Mutations of a minibinder against a bacterial N-acetyltransferase

The binder covers a largely helical surface of its target, a bacterial N-acetyltransferase, where aromatic and aliphatic side chains form a nonpolar patch bordered by charged residues. It is a 68-residue minibinder that meets this surface with two helices. All structures, and all judgments of whether a mutation strengthens, weakens or preserves binding, are computed rather than measured.

Target sequence: MERVVKAYFGLKRIKKDRPSDLDYARCLREHLTERERITLYDRFKCGDTPFDALMRRVVLRSLLKNCGHDISISSFVTFTHLDTMEIDDGVFIGPYAMLQGRHDGYCIIGSKVWIGPYVFLDARALTIEDHVGIGPGAKVLGSTHTGIPLNKPVIQTDLVIKPVKICRGSDIGVNAVILPGVTIGAGSVVGAGSVVTRDVPPKTVVAGVPAEILKKR

Starting binder sequence: GESEAKFVKKLKEFEKEYEELDELADEIDDDDDDDDEDDEEIEELIDLIFKKLFQKLQKVLKAYFKNN

Modelled complex:
């Protein structure tokens, strides 16, 4: 039988980190090299104890360009180029998600963003605004090869980086794919398994391969 | 090696200490809707204990990375 239950994550209050946690992240940054801190993260990446979760949180705070309060980083989450990433308050990142940055890129993740398990984010030019939910297995792409010249294998051709923006309060369905350069308008819904090839207007439901407008919210 | 095994053992000891303190902190935090000055002082004391625990952990980490 269908039933309605109260939202949990979206309504959960953000709890400020303990001063000791913040102080320890600063201590790590002051006394360990970046490489040592990355090694430390990898040591705690696989565990599920409260101490493992604390260490992931504190070590990532020492590595990120900006880190808000009350972030939750599940086991087996992988990052590259953490120094280009900003993650705001109350963000959840589910197990096995991958955020792939670039040394000269940017990735801005707003407050109360929920990133499901197995999500892949091309984080080289990416903005995810507050209150966005990204369903398990979704893939957000941010670049494509030029394919030129024709006498080269495609993977040897240059990359075009095309910024992606997922605007406030939108919801990206399970296993959806967002192509490079797409903007998902505020409050919009992307259906599960969809491939979004063009911008989505605000408060709009899209679905399909390629995704088309189904209705307004 | 022996150095790695010793480091892992120390981490497990810190894990136990952290989790006991964290559980205690959670118990104190559960029913303090009361505006009590003693609650704020208790929270500050707990935070100081966390800081001391982290200071011990940091010394172990610095020694480990210096030797490896």
């Amino acid at each position: 039988m269908e039933r309605v239950v109260k939202a949990y994550f979206g309504l959960k209050r953000i709890k400020k980190d303990r001063p000791s946690d913040l102080d320890y992240a600063r201590c790590l940054r002051e006394h360990l090299t970046e490489r040592e801190r990355i090694t430390l993260y990898d040591r705690f990446k696989c565990g599920d104890t409260p101490f493992d979760a604390l260490m992931r949180r504190v070590v990532l705070r020492s590595l990120l360009k900006n880190c808000g309060h009350d972030i939750s980083i599940s086991s087996f989450v992988t990052f590259t180029h953490l120094d280009t990433m900003e993650i705001d308050d109350g963000v959840f990142i589910g197990p096995y998600a991958m955020l792939q940055g670039r040394h000269d890129g940017y990735c801005i993740i707003g407050s109360k963003v929920w990133i499901g398990p197995y999500v892949f984010l091309d984080a080289r030019a990416l903005t995810i605004e507050d209150h966005v939910g990204i369903g398990p297995g979704a893939k957000v792409l941010g670049s494509t090869h030029t394919g030129i010249p024709l006498n080269k294998p495609v993977i040897q051709t240059d990359l075009v980086i095309k910024p992606v923006k997922i605007c406030r309060g939108s919801d990206i369905g399970v296993n959806a794919v967002i192509l490079p350069g797409v903007t998902i308008g505020a409050g919009s819904v992307v259906g599960a398994g969809s491939v979004v090839t063009r911008d989505v207007p605000p408060k709009t439901v899209v679905a399909g391969v390629p995704a088309e407008i189904l209705k307004k919210r | 090696g022996e150095s790695e095994a010793k480091f892992v053992k120390k981490l497990k000891e810190f894990e136990k200490e952290y989790e006991e303190l964290d559980e205690l902190a959670d118990e104190i935090d559960d029913d303090d809707d009361d505006d009590d000055e003693d609650d704020e002082e208790i929270e500050e004391l707990i935070d100081l204990i966390f800081k001391k625990l982290f200071q011990k952990l940091q010394k172990v980490l610095k020694a480990y990375f210096k030797n490896n």

Residues belong to the binder unless labelled as the target's. At the start, helix 1 runs from target R43 and F44, past target F51, to target R18. Helix 2 returns from target S20, across target Y24, to target L32 and L40. Each variant is made from and compared with the parent, the best design up to that point.

(1) The I42A/F50T/L57Q/Q58L variant shows better predicted binding and becomes the parent. On helix 2, Q57 takes over the hydrogen bond to target Y24 from Q58, while L58 lies against target H31. T50 touches target S20 where F50 met target R18, and position 42 has no stable contact either way. The exchange at 57 and 58 may match polar and nonpolar groups better, outweighing a lost salt bridge between K51 and target D23, but no mutation is tested alone.

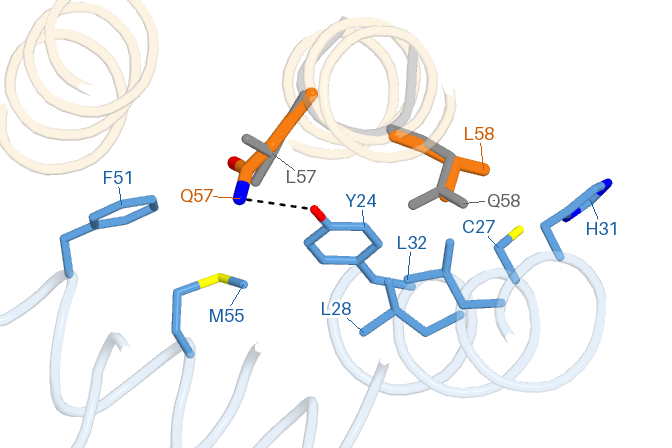
Q58L and L57Q near target Y24, H31 and F51, with old side chains gray, new ones orange and target residues blue. The close-ups each come from a single predicted structure, whose polar contacts are dashed; the text counts only contacts that most of the models share.

(2) Against the target, F7Y/L11F/L61Y makes for a far worse binder in the model. Y7 gives up the contact of F7 with target R43, position 11 shifts from target F44 to target R43, and Y61 reaches target F44 as well as target L40. Y64 loses its hydrogen bond to target R43. Three enlarged side chains may crowd this end of the interface.

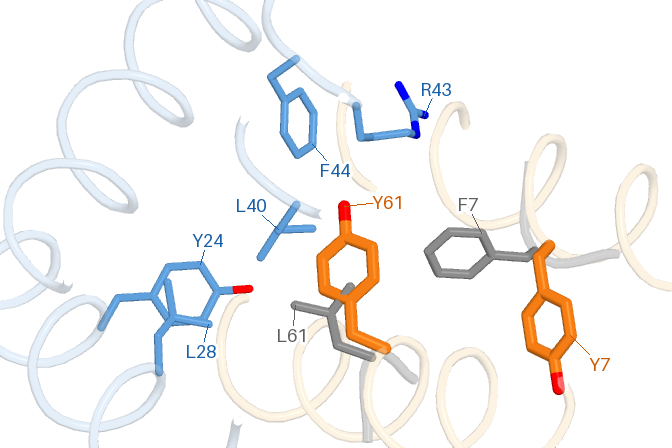
L61Y and F7Y near target L40, R43 and F44.

(3) By the model's reckoning, the Y18V/D22Y/K51R/F65K variant is a much weaker binder than the parent. It cannot be placed reliably, so its contacts are unknown. In the parent, Y18 covers target F51 and L54, D22 pairs with target R18, and F65 rests on target L32, E36 and T39. Removing both rings and the acid plausibly weakens both ends of the interface.

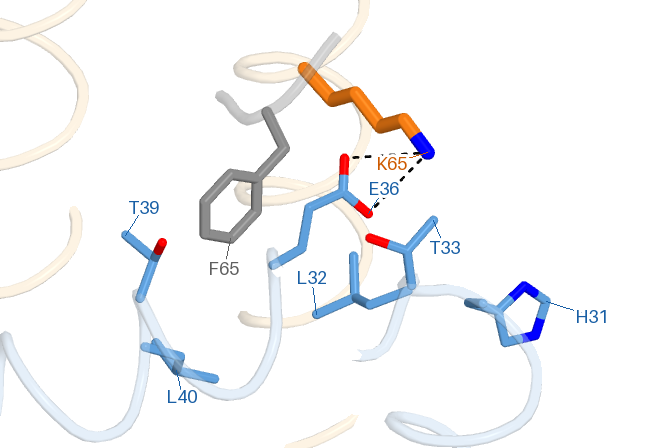
F65K near target L32, E36 and T39.

(4) Following D26T/D47K/F54Y, the binder is expected to hold the target far less tightly. K47 loses the hydrogen bonds that D47 makes to the backbone and side chain of target S20, and D22 parts from target R18. Y54 keeps the packing of F54 and adds a hydrogen bond to target D21. Removing two acids and adding a lysine probably suits the surroundings of target R18 poorly.

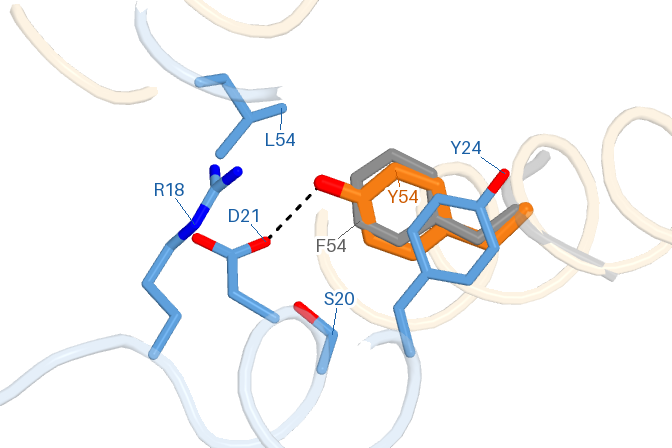
F54Y near target S20, D21, Y24 and L54.

(5) The E4A/F54L/K62R variant is predicted to bind much less strongly. A4 cannot keep the salt bridge to target R43, which also loses its hydrogen bond from Y64. Where F54 spans target S20, Y24 and L54, leucine reaches only target Y24, suggesting an underfilled site. R62 stays against target H31, as the lysine does.

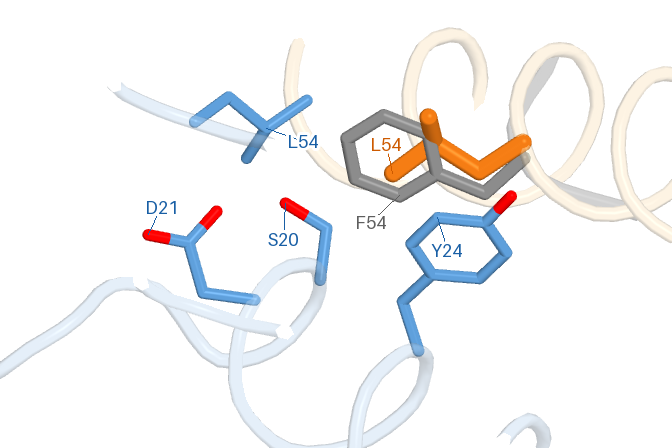
F54L near target S20, Y24 and L54.

(6) The F14V/E15F/Y18W/D47S variant shows far poorer predicted binding. No dependable bound structure emerges. In the parent, E15 hydrogen-bonds to target T49 and D47 to target S20, so each helix may lose a polar anchor. The effects of the mutations at 14 and 18, both near target F51, cannot be separated from these.

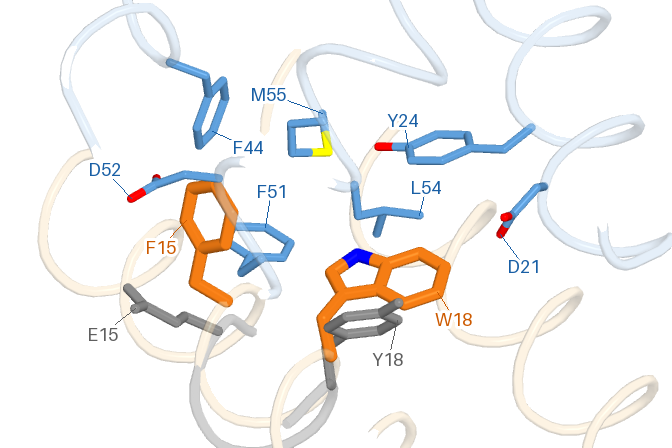
E15F and Y18W, laid onto the parent's pose, near target F51, D52 and L54.

(7) L11F/E15L/E19M/K62A makes for a far worse predicted binder, with no trustworthy placement on the target. The replaced residues meet target F44, the stretch from target T49 to F51, and target H31. Leucine cannot reproduce the hydrogen bond of E15, and alanine is probably too short to reach target H31.

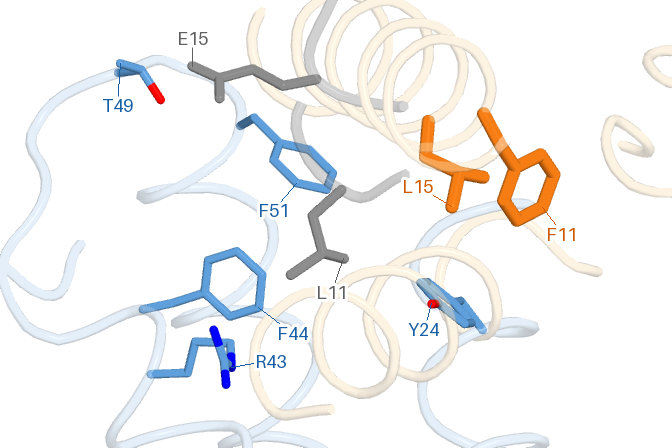
E15L and L11F near target F44, T49 and F51.

(8) As modelled, the F7T/L11F/A25I/D47E variant is a weaker binder than the parent. E47 retains the hydrogen bonds to target S20 and, with E43, forms salt bridges to target R18. I25 also leans on that arginine, and F11 adds target F51. Against these gains, T7 leaves target R43 and D22 loses its salt bridge. The contacts do not clearly explain the decline.

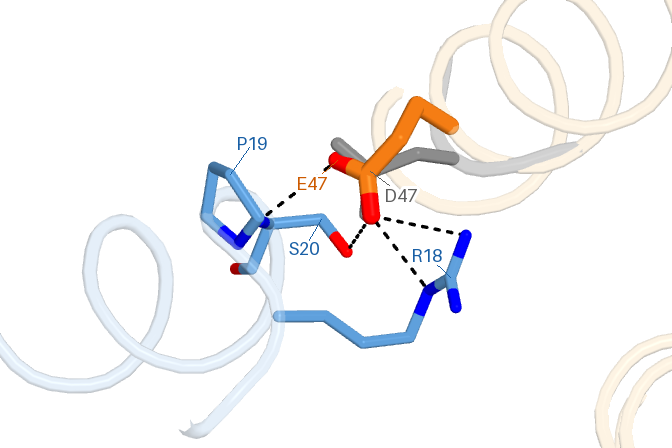
D47E near target R18, P19 and S20.

(9) With F7H/F14L/E15M/T50E, the binder is expected to bind far less tightly. Its position on the target is uncertain. Methionine cannot replace the hydrogen bond from E15 to target T49, and E50 puts a longer, charged side chain where threonine fits against target S20. Either could contribute, as could the more polar ring beside target R43.

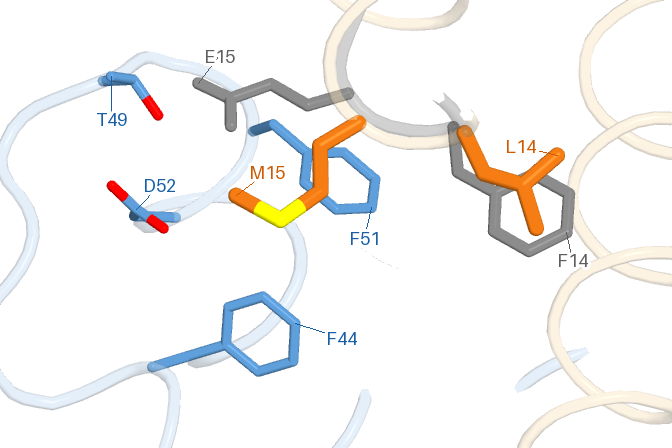
E15M and F14L near target T49, F51 and D52.

(10) The E15R/D29E/K51R/L61I variant is predicted to bind about as strongly as the parent, which is retained. R15 trades the hydrogen bond to target T49 for a salt bridge with target D52, removing a close pair of like charges. R51 pairs with target D23, E29 keeps the salt bridge to target K15, and I61 touches target L32 as well as target L40. Q57 loses its packing against target Y24, and the gains and losses appear to cancel.

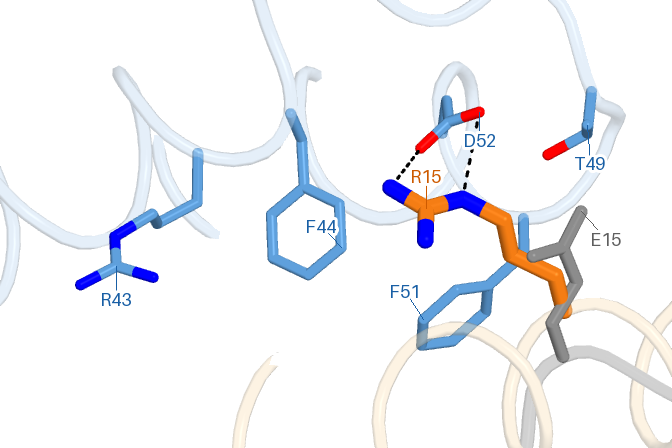
E15R near target T49, F51 and D52.

(11) The Y18W/A25M/D29E variant shows better computed binding and becomes the parent. On helix 1, W18 keeps the contacts of tyrosine with target F51 and L54 and extends to target P50. M25 lies along target R18, which alanine only grazes, and E29 moves its salt bridge from target K15 to the same arginine. A broader ring and a better enclosed arginine may together outweigh the packing lost by E19 and Q57.

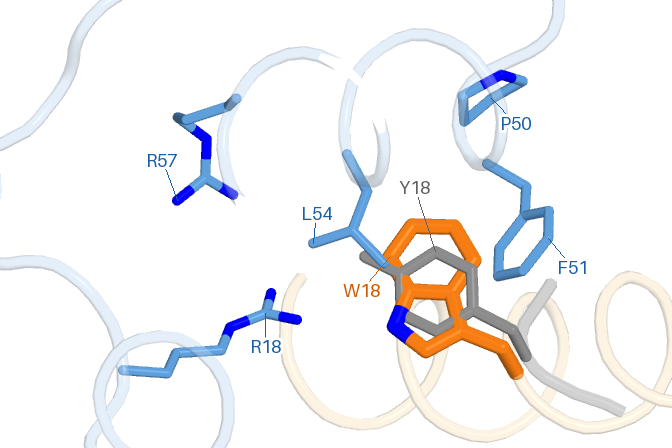
Y18W near target P50, F51 and L54.

(12) Against the target, E15R/F54H/L58S makes for a far worse modelled binder. No reliable complex is obtained. Polar side chains replace F54, which sits on target Y24 and L54, and L58, which sits on target H31. Because E15R is tolerated in variant 10, the loss of nonpolar packing on helix 2 is the likelier cause.

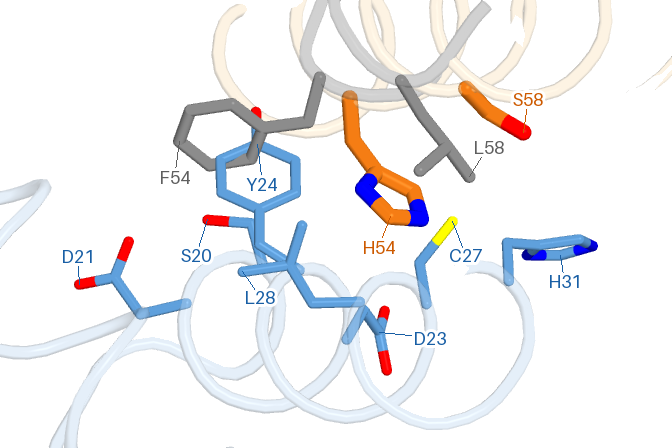
F54H and L58S near target S20, Y24 and H31.

(13) By the model's estimate, the E15K/K51S/Q55K variant is about as good a binder as the parent, and it is not carried forward. K15 still lies against target T49 and F51 without the hydrogen bond, while E19 gains one to the backbone of target F51, perhaps compensating. S51 and K55 only brush target D23, suggesting that these positions matter little.

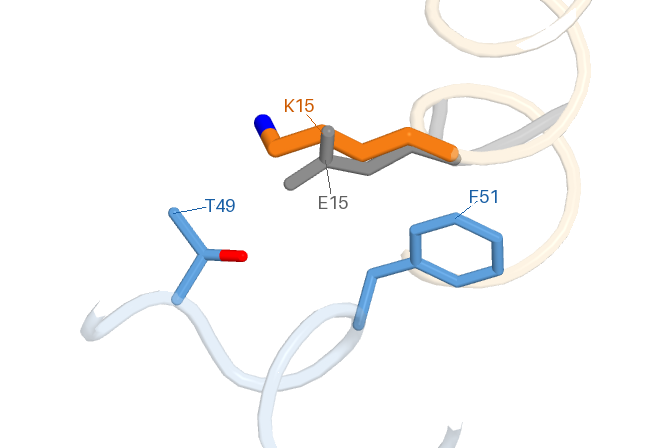
E15K near target T49 and F51.

(14) Following E15Q/W18L/E19I, the binder is predicted to bind far less tightly, and its bound arrangement is unresolved. Leucine offers less surface than tryptophan to target P50, F51 and L54. The side chain of I19 also cannot supply the hydrogen bond that E19 makes when E15 is replaced in variant 13. Both changes may loosen helix 1.

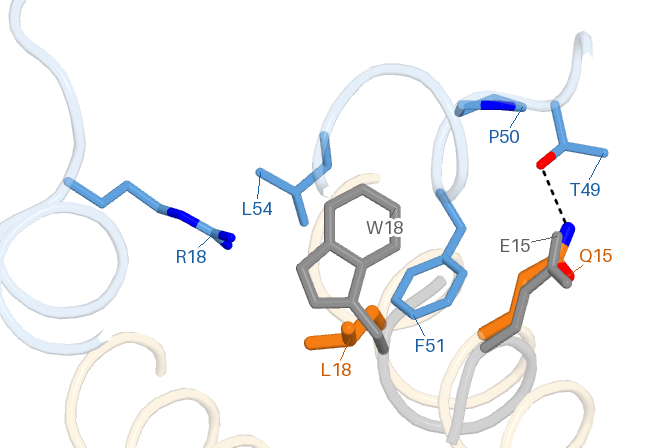
E15Q and W18L near target T49, P50, F51 and L54.

(15) The E15R/D26S/D47S/F54H variant is computed to bind much less strongly. Lacking a credible placement, it can be read only from the parent, where D26 pairs with target R18, D47 hydrogen-bonds to target S20, and F54 covers target Y24 and L54. Disturbing these neighbouring contacts together is a plausible cause.

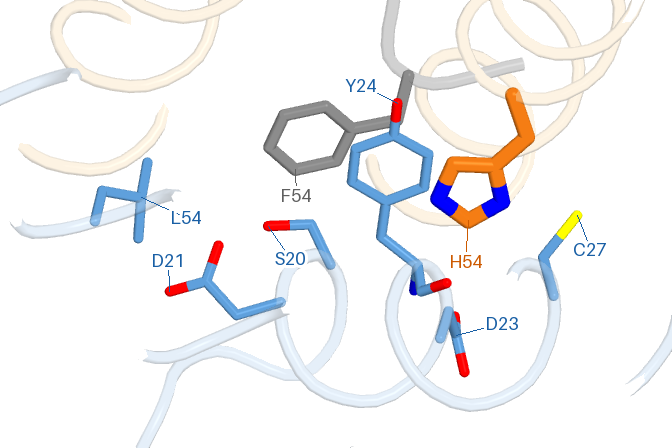
F54H near target S20, Y24 and L54.

(16) The V8G/E29D/D47V/F54I variant shows far poorer binding in the model. The shorter D29 no longer reaches target R18, and V47 loses target P19 and S20. I54 keeps target Y24 but moves from target S20 and L54 toward target D23 and C27. W18 also comes away from target P50 and F51, suggesting a wider shift, and glycine may destabilize helix 1.

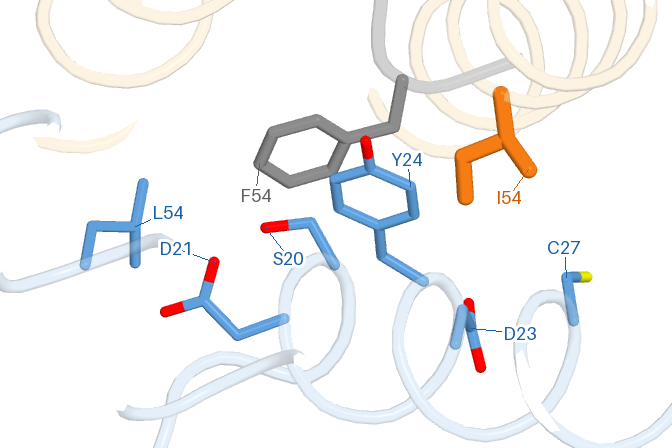
F54I near target D23, Y24, C27 and L54.

(17) F7L/E15K/W18Y/E44R makes for an essentially unchanged binder by prediction, so the parent stays. Y18 holds target F51 and L54 but not target P50, L7 only skims target R43, and Y64 loses its hydrogen bond. Position 44 remains out of contact. With K15 present, E19 hydrogen-bonds to target T49 and the backbone of target F51 and covers target P50, which may offset the losses.

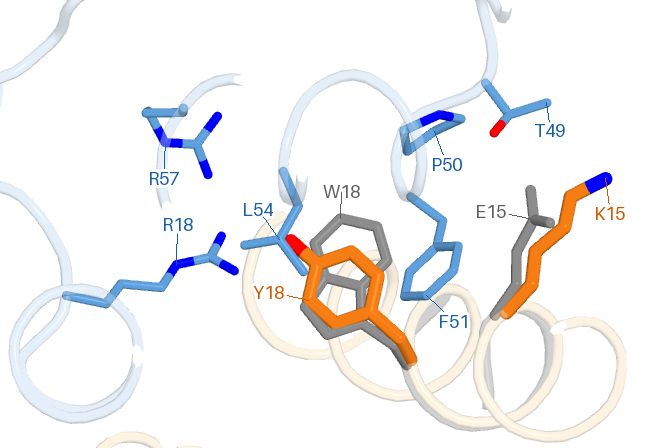
W18Y and E15K near target T49, P50, F51 and L54.

(18) By the model's reckoning, the E4R/D22L/L61E variant is a weaker binder than the parent. R4 and L22 forfeit salt bridges to target R43 and R18, respectively, although L22 finds target P50. E61 abandons target L40 and hydrogen-bonds to target Y24. That bond probably does not repay the lost ion pairs and the placement of a charge on a nonpolar surface.

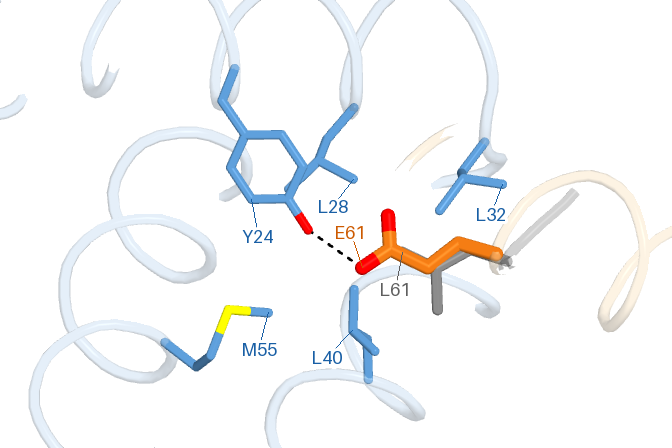
L61E near target Y24, L28 and L40.

The best design overall is variant 11, which carries I42A/F50T/L57Q/Q58L together with Y18W/A25M/D29E. It is predicted to bind far better than the starting design, and its interface is modelled with confidence.

Final binder sequence: GESEAKFVKKLKEFEKEWEELDELMDEIEDDDDDDDEDDEEAEELIDLITKKLFQKQLKVLKAYFKNN

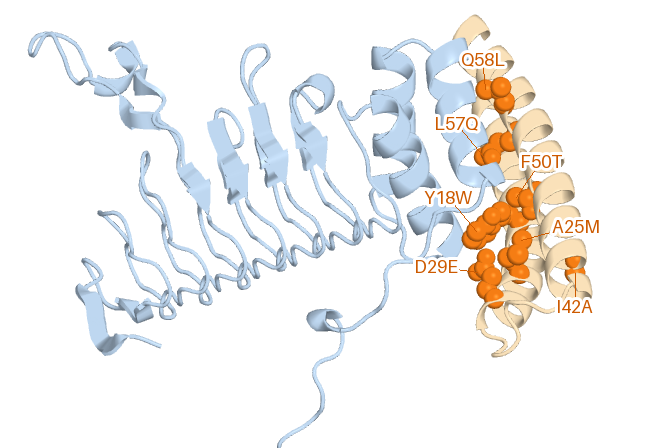
The final complex, with the target pale blue, the binder pale orange and side chains that differ from the start as orange spheres.

The predictions favor an aromatic core flanked by polar anchors, although each positional preference is inferred from mutations made in groups. The core is F54, against target S20, Y24 and L54, and tryptophan or tyrosine at 18, against target F51 and L54. Along helix 2, the favored residues are Q57 to hydrogen-bond with target Y24, L58 on target H31, leucine or isoleucine at 61 on target L40, and F65 on target L32. At the edges, D47 holds target S20, E4 pairs with target R43, and acids at 22, 26 and 29 join M25 around target R18. Positions 51 and 55 appear permissive, and position 15 accepts long charged side chains of either sign.

The predictions disfavor replacing F54 or D47, placing an aliphatic residue at 18 or an uncharged one at 15, enlarging L11 to phenylalanine, putting a charge at 61 or 65, and removing the acids that face target R18 and R43. Added contacts alone do not ensure better predicted binding.